The target was the sulfur carrier subunit of molybdopterin synthase from Gordonia, a small protein that delivers sulfur during molybdenum cofactor synthesis.

Target sequence: MAERTVTVTYFAALADRTGCRREELAVADLTVGGLRAAVLERHGRDVGELARLSLVLTGDDLVNDDAASIDSIVDLLPPFAGG

The starting binder was a 94-residue miniprotein: MTIVERTKEELRKKLGPDVEYLKNEENPGLQPFLLKAGDIRFYILVEVEDDGLKRMGLMYRKNDDVSKDIDLSGLSAEDKIKIIADEVVEAVKN

The two are predicted to dock like this:
């Protein structure tokens, strides 16, 4: 169980809405989708919806596809409020 | 020259050739780019609207610290670029 732990750093609106800059999350899979599911479960719908719009920085890669693999240390980078 | 190109030029002047600009996603209204200098990844956001720069953002993680909010409201595009570049330089140096 603990072997699938991701350290997530939250930026901008994600940090504000979670009240948290960094935490460790247990994930079912080391993928963007697994990370987003863990964020939704931990922080609820509003944060989860923003996380789905956010880019994931893993190593030197910015990834957005739920199937994309991630490392155990990632940054969640929300877009500016837009549109 | 775009705001992104001007920002990259200012950073190159201040940091020299030892920086690496990493792949970024293209978006007409929001033009993020990723800069690697030393062990730090800087995520720089440039939001343009119609005929000008709307706002800029800088996000990075150094050790356990996360970038501070920098109040850029009311500043010219040139000043915003300079302040962002100065913050990157300070983070790399310290």
């Amino acid at each position: 169980m603990a072997e699938r732990t991701v350290t997530v750093t939250y930026f901008a609106a994600l940090a504000d809405r979670t009240g948290c800059r960094r935490e460790e999350l247990a994930v079912a899979d080391l993928t963007v989708g697994g990370l987003r599911a863990a964020v939704l479960e931990r922080h609820g719908r509003d944060v989860g919806e923003l996380a789905r719009l956010s880019l994931v920085l893993t190593g030197d890669d910015l990834v957005n596809d739920d199937a994309a693999s991630i490392d155990s240390i990632v940054d969640l980078l929300p877009p500016f409020a837009g549109g | 020259m775009t705001i992104v190109e001007r920002t990259k030029e200012e950073l190159r002047k201040k940091l020299g050739p030892d920086v690496e600009y990493l792949k970024n996603e293209e978006n007409p209204g929001l033009q993020p780019f990723l800069l690697k200098a030393g062990d730090i990844r800087f995520y720089i956001l440039v939001e343009v609207e119609d005929d000008g720069l709307k706002r800029m953002g800088l996000m990075y993680r150094k050790n356990d610290d996360v970038s501070k909010d920098i109040d850029l409201s009311g500043l010219s595009a040139e000043d915003k670029i300079k302040i962002i570049a100065d913050e990157v330089v300070e983070a790399v140096k310290n």

The site on the target combined hydrophobic strand residues (F11, L55, L57, L62 and L77), F80 in the C-terminal tail, and the charged R21, R22, D60 and D75. The binder met it mainly with three strands and nearby loops. All structures and changes in binding described here came from computation, not measurement. Each design made one replacement in the template, meaning the best binder up to that point.

## Design 1: D64E

D64E appeared neutral for predicted binding. In a binder loop, D64 had formed a salt bridge with the target's R22, whereas the longer glutamate only grazed that arginine. This suggested that the bridge contributed little, and the starting binder remained the template.

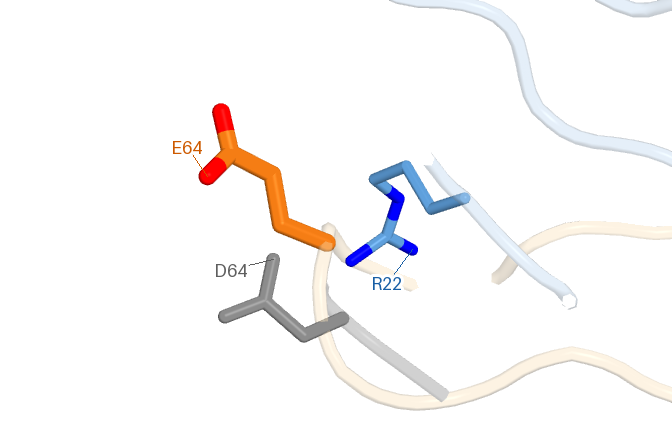
D64E beside the target's R22, with the old side chain in gray, the new one in orange and target residues in blue. Dashes in these pictures mark polar contacts in a single prediction; the description keeps to bonds found in a majority of the models.

## Design 2: L34Q

The L34Q variant was expected to bind more weakly than the template. On the binder's first strand, L34 had rested against the target's L57 and D60. With glutamine, no reliable binding arrangement emerged, perhaps because a polar amide made a poorer neighbor for the target's leucine.

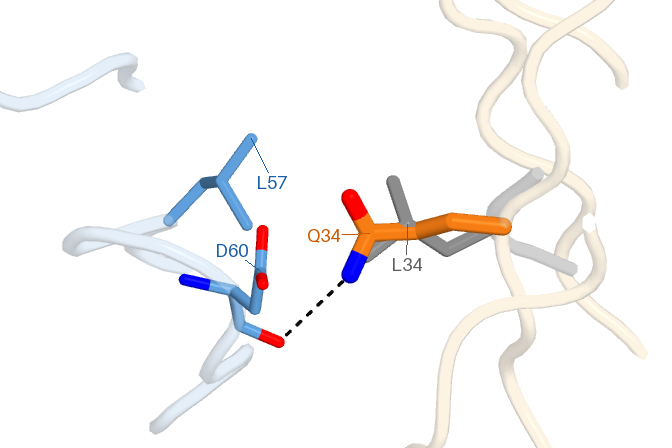
L34Q with the target's L57 and D60.

## Design 3: I40Y

I40Y likely made the binder much tighter, according to the prediction. Neither residue at this second-strand position touched the target consistently, so the effect was presumably indirect. The binder's N24, E26 and Y43 picked up the target's L62, N64 and F11, respectively, while its L34 left the target's L57 and its Y43 left L62. This design became the template.

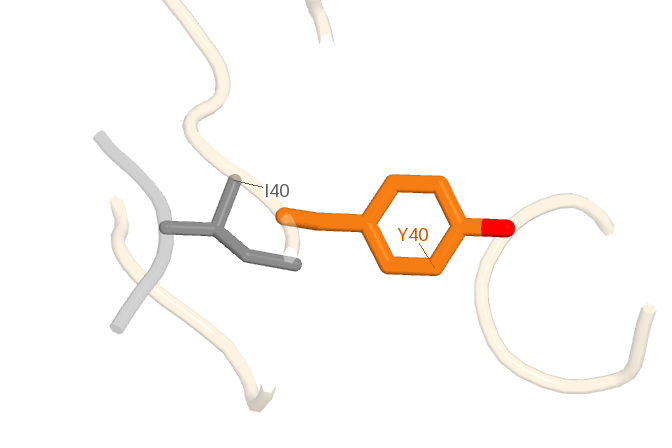
I40Y, with no target residue near enough to draw.

## Design 4: G57Y

Once the binder acquired G57Y, the modelled complex was far less stable. G57, on the third strand, had only brushed the target's F80, and the variant could not be placed with confidence. Glycine has no side chain, so a large ring here may have crowded the target's tail or the binder's own residues.

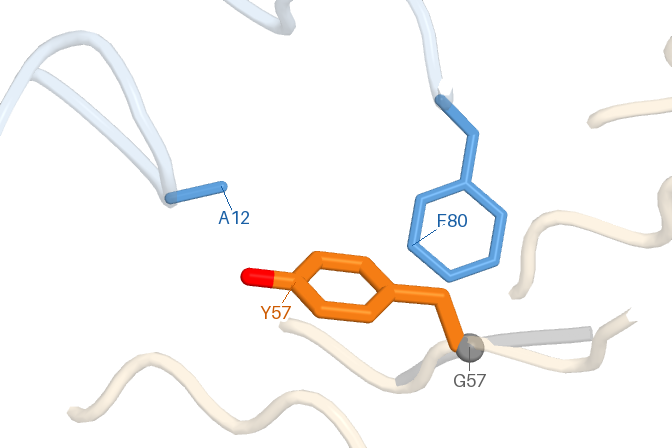
G57Y with the target's A12 and F80.

## Design 5: R61K

R61K seemed to hurt predicted binding badly. The binder's third-strand R61 had lain against the target's F11 and formed a salt bridge with D75, despite the like charge of R22 nearby. Lysine kept both favorable contacts, but the binder's L30 lost the target's F80, and its R41 lost a hydrogen bond to the target's G59 backbone. Arginine's broad, flat guanidinium group may have set the binder's position in a way that charge alone could not.

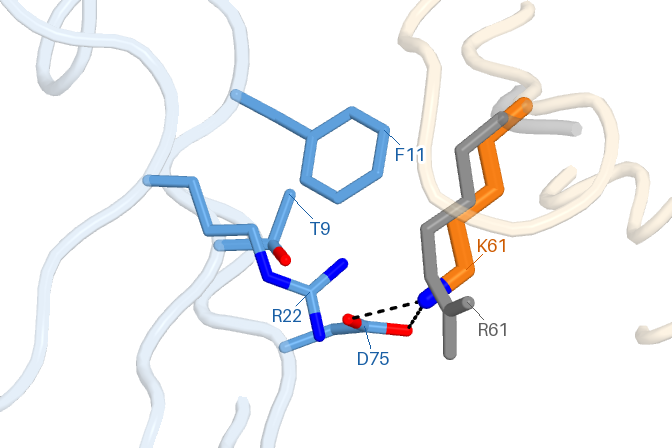
R61K among the target's T9, F11, R22 and D75.

## Design 6: E26K

As a result of E26K, computed affinity rose. In a binder loop, E26 had leaned on the target's N64. Lysine kept that contact and added a salt bridge to the target's D65, the likely source of the gain. The binder's P32 also reached the target's L62, although its E20 came near the like-charged D60. E26K joined I40Y in the template.

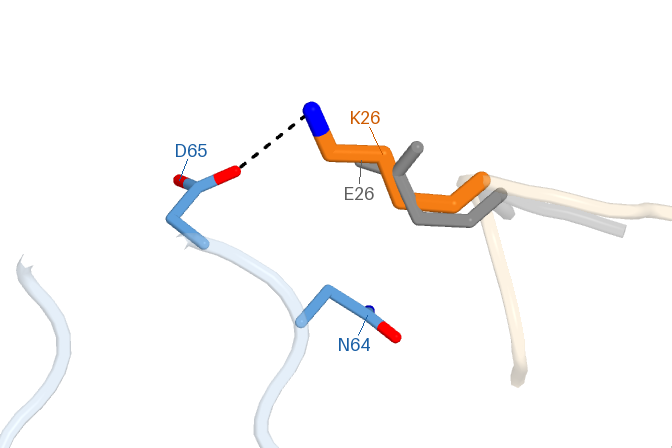
E26K with the target's N64 and D65.

## Design 7: K23E

K23E appeared to compromise binding severely in the model. The binder's loop residue K23 had made only glancing contact with the target's L62, and the glutamate variant found no convincing position. So faint a contact did not explain the loss, though added negative charge may have been unwelcome near a target region carrying D60 and D65.

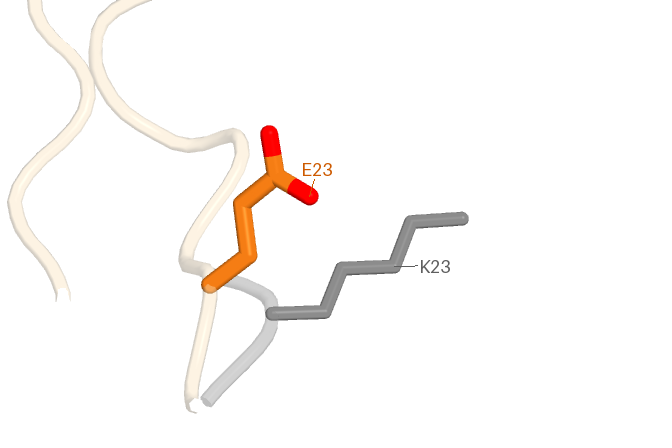
K23E, with no target residue within drawing range.

## Design 8: E47D

The E47D variant was predicted to bind far more weakly than the template. The binder's second-strand E47 had packed against the target's F80, but aspartate held no lasting contact. The binder shifted, making new contacts with the target's D60 and L62 while its K26 lost N64 and D65. Since the charge was unchanged, glutamate's extra methylene probably mattered for reaching the ring.

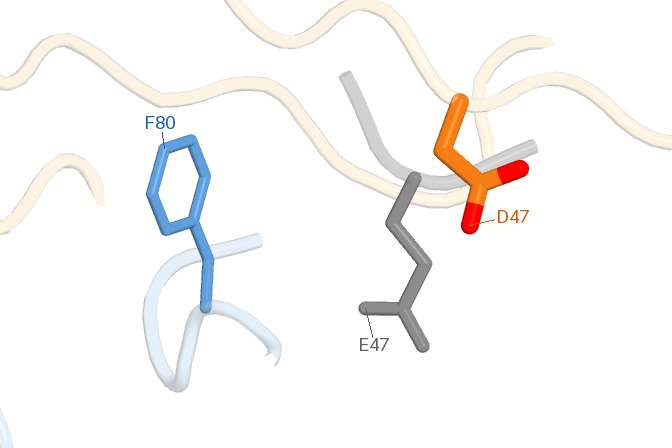
E47D beside the target's F80.

## Design 9: Y43L

Y43L likely made for a much looser binder in the model. From the second strand, the binder's Y43 had touched the target's F11, L57 and L77 and hydrogen-bonded to D75. The leucine variant's placement was uncertain. Tyrosine apparently suited this mixed surface by offering a ring to the hydrophobic residues and a hydroxyl to the acid, and leucine had neither.

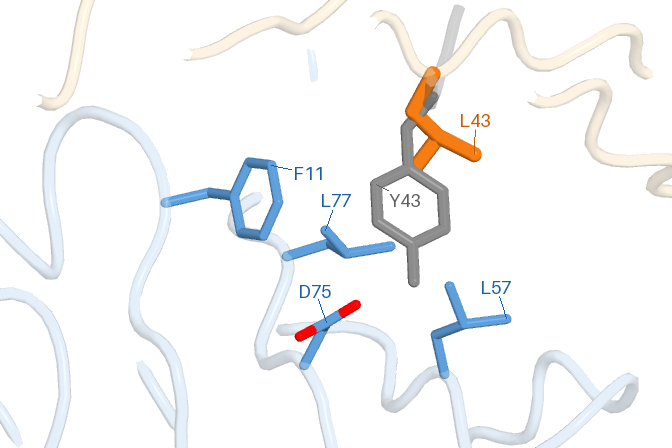
Y43L among the target's F11, L57, D75 and L77.

## Design 10: M59Q

With M59Q in the binder, the complex was computed to be much less stable. The third-strand methionine had contacted the target's F11 and L77, while glutamine retained only F11. Other binder residues let go of the target's A12, P79 and A81. The two side chains are similar in length, so the likely problem was a polar amide on a hydrophobic patch.

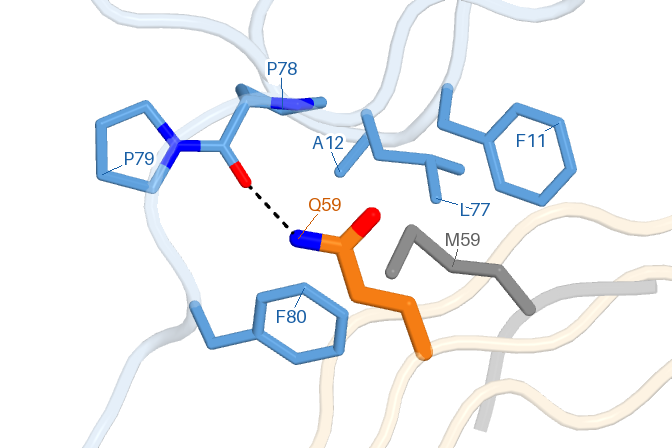
M59Q with the target's F11, A12, L77, P78, P79 and F80.

## Design 11: Y60A

Y60A seemed not to matter for predicted binding. Tyrosine and alanine alike scarcely met the target's F11. Side chains alternate sides along a strand, so this one, between the binder's M59 and R61, probably pointed away from the site. The template stayed unchanged.

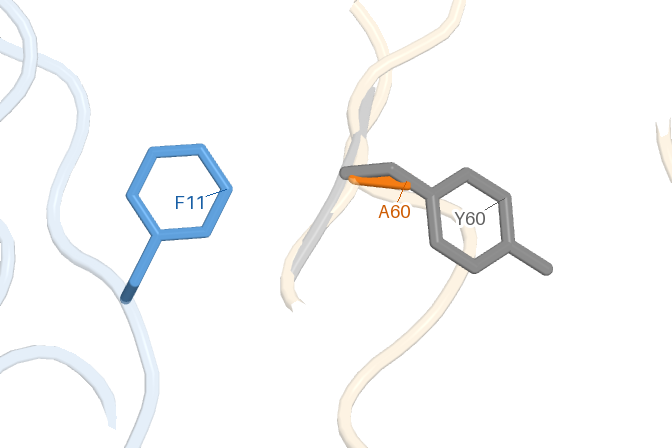
Y60A near the target's F11.

## Design 12: R61M

As a result of R61M, predicted affinity fell sharply. The binder's R61 had engaged the target's F11 and D75, and methionine, which cannot form a salt bridge, gave no trustworthy complex. Together with R61K, this suggested that neither a long nonpolar chain nor a positive charge was enough to stand in for arginine.

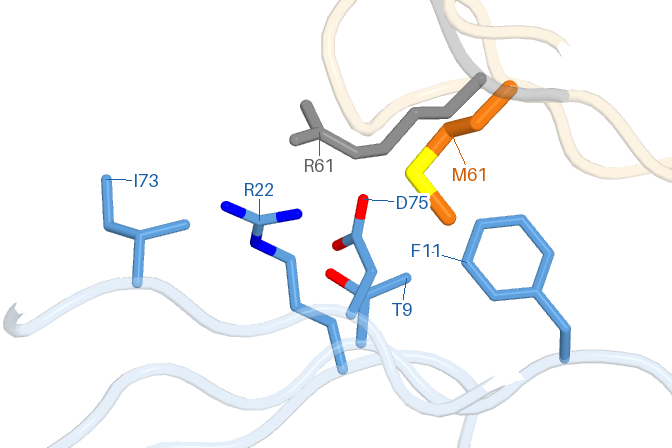
R61M laid onto the earlier design's pose, with the target's T9, F11, R22, I73 and D75.

## Design 13: R55I

R55I appeared to weaken modelled binding greatly. The binder's third-strand R55 had lain along the target's F80 and hydrogen-bonded to the backbone of A81. Isoleucine kept no stable contact, plausibly because it lacked both the reach and a side-chain hydrogen-bond donor. The binder's M59 gained the target's P78 and F80, but its L30 lost P79 and F80.

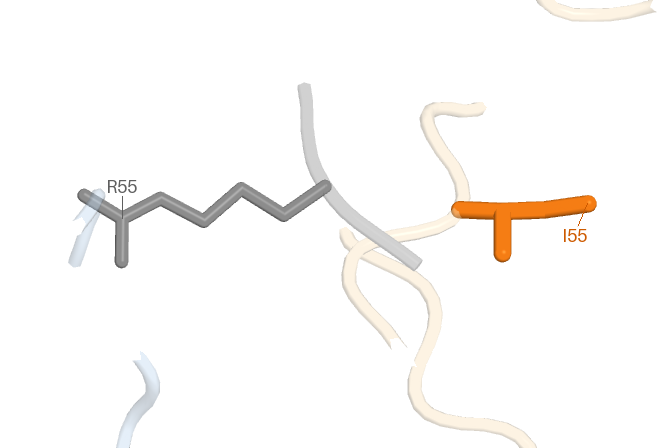
R55I, with the old binder laid onto the new pose and no target residue close enough to draw.

## Design 14: R41E

The R41E variant was expected to show much weaker binding than the template. On the binder's second strand, R41 had formed a salt bridge with the target's D60 and a hydrogen bond to the G59 backbone. Glutamate lost both and sat near the target's D75, where repulsion was likely. The binder moved, also breaking the bridge from its K26 to the target's D65.

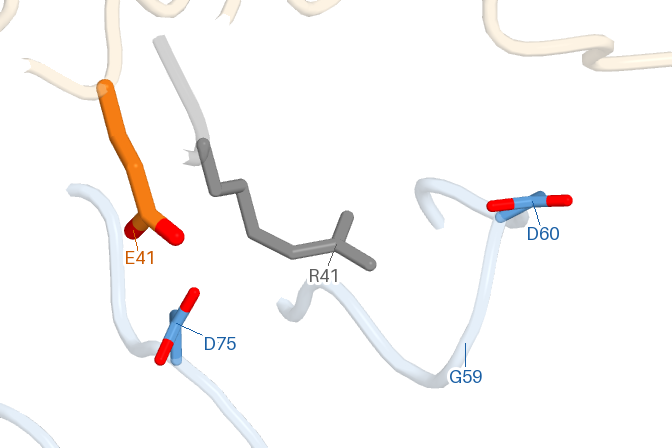
R41E with the target's G59, D60 and D75.

## Design 15: R55P

R55P likely loosened the binder considerably, by the prediction. Like isoleucine, proline lost the arginine's hold on the target's F80 and A81, and it may also have distorted the strand. New hydrogen bonds from the binder's D64 and D69 to the target's R22 and A12 did not compensate. Both replacements pointed to a need for a long side chain able to bond to the tail.

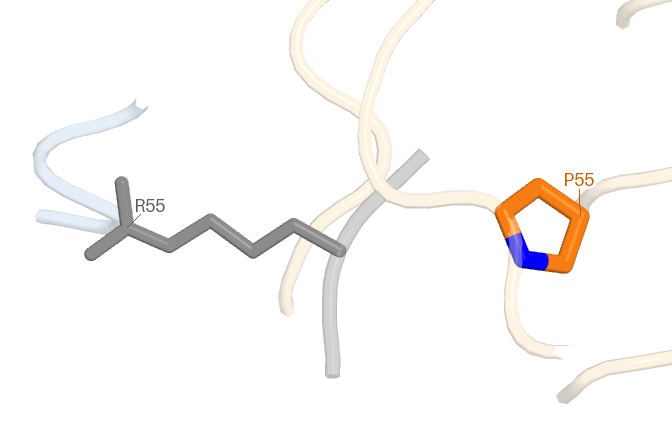
R55P, with the old binder laid onto the new pose and no target residue in drawing range.

## Design 16: D71T

When the binder acquired D71T, the predicted complex became more stable. Both residues at this fourth-strand position rested on the target's F80, so the contacts alone did not explain the gain. Threonine is uncharged, carries a methyl group and favors strands, any of which could have helped beside an aromatic ring. D71T was carried into the template.

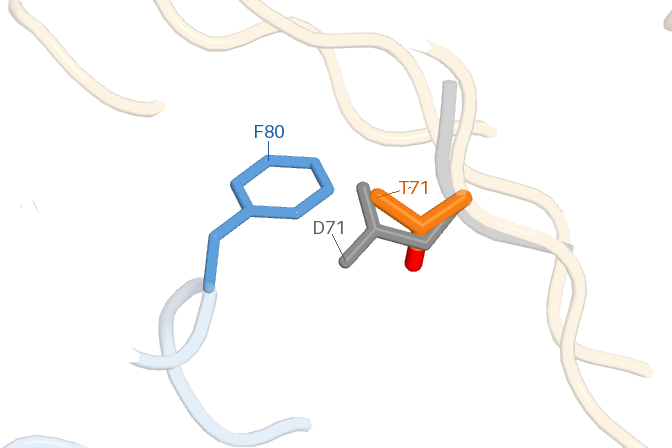
D71T beside the target's F80.

## Design 17: V46I

V46I seemed to hurt computed binding greatly. Both residues at this second-strand position hardly touched the target's F80, leaving no direct explanation. The binder's L30 and L45 lost the target's L55 and its N24 lost L62, while new polar contacts formed with the target's R21 and R22. The extra carbon may have disturbed the binder's own packing.

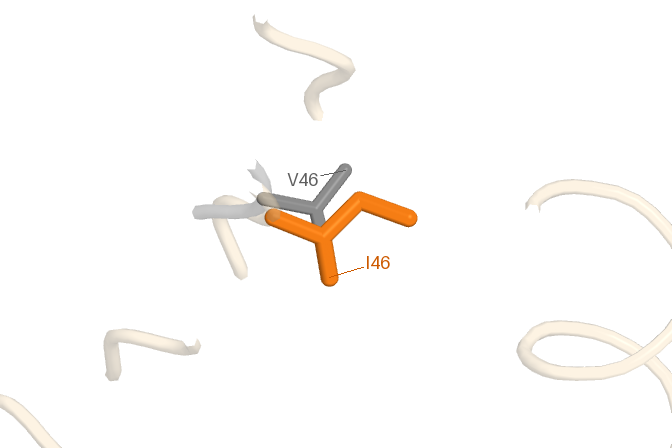
V46I, with no target residue near enough to show.

## What the target wanted

The best design overall was design 16, carrying E26K+I40Y+D71T. It was predicted to bind far better than the starting binder, with a confidently modelled interface.

Final sequence: MTIVERTKEELRKKLGPDVEYLKNEKNPGLQPFLLKAGDYRFYILVEVEDDGLKRMGLMYRKNDDVSKDITLSGLSAEDKIKIIADEVVEAVKN

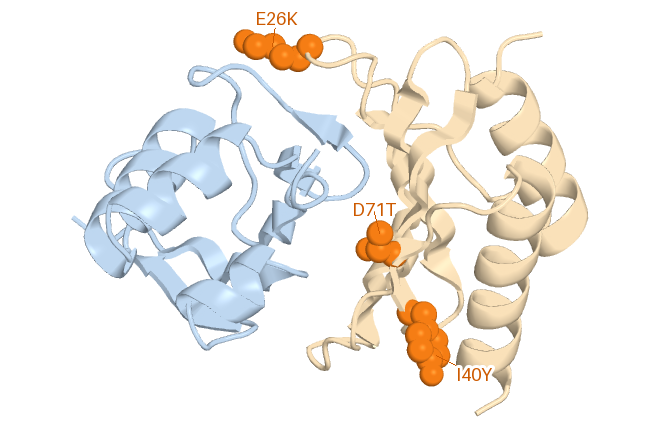
The whole final complex, with the target in pale blue, the binder in pale orange and side chains that differ from the start as orange spheres.

The predictions favored nonpolar cover for the target's F11, L57 and L77, supplied by the binder's Y43 and M59, with the tyrosine also bonding to the target's D75. The binder's L30, P32 and L45 covered the target's L55, though they were never varied, and leucine was preferred to glutamine at binder position 34.

Around this patch, the predictions favored positive charge facing the target's acids: the binder's R41 at D60 and D75, its R61 at D75, and its K26 at D65. The target's tail was best met by long side chains at binder positions 47 and 55, glutamate and arginine, with threonine at 71. Tyrosine was favored at binder position 40 despite making no steady contact.

The changes to avoid in the binder were negative charge at 23 or 41, a polar amide at 34 or 59, shorter side chains at 43, 47 or 55, added bulk at 46 or 57, and even lysine in place of R61. Only D64E and Y60A left predicted binding about the same, so slight contact with the target was no assurance that a position could be changed freely.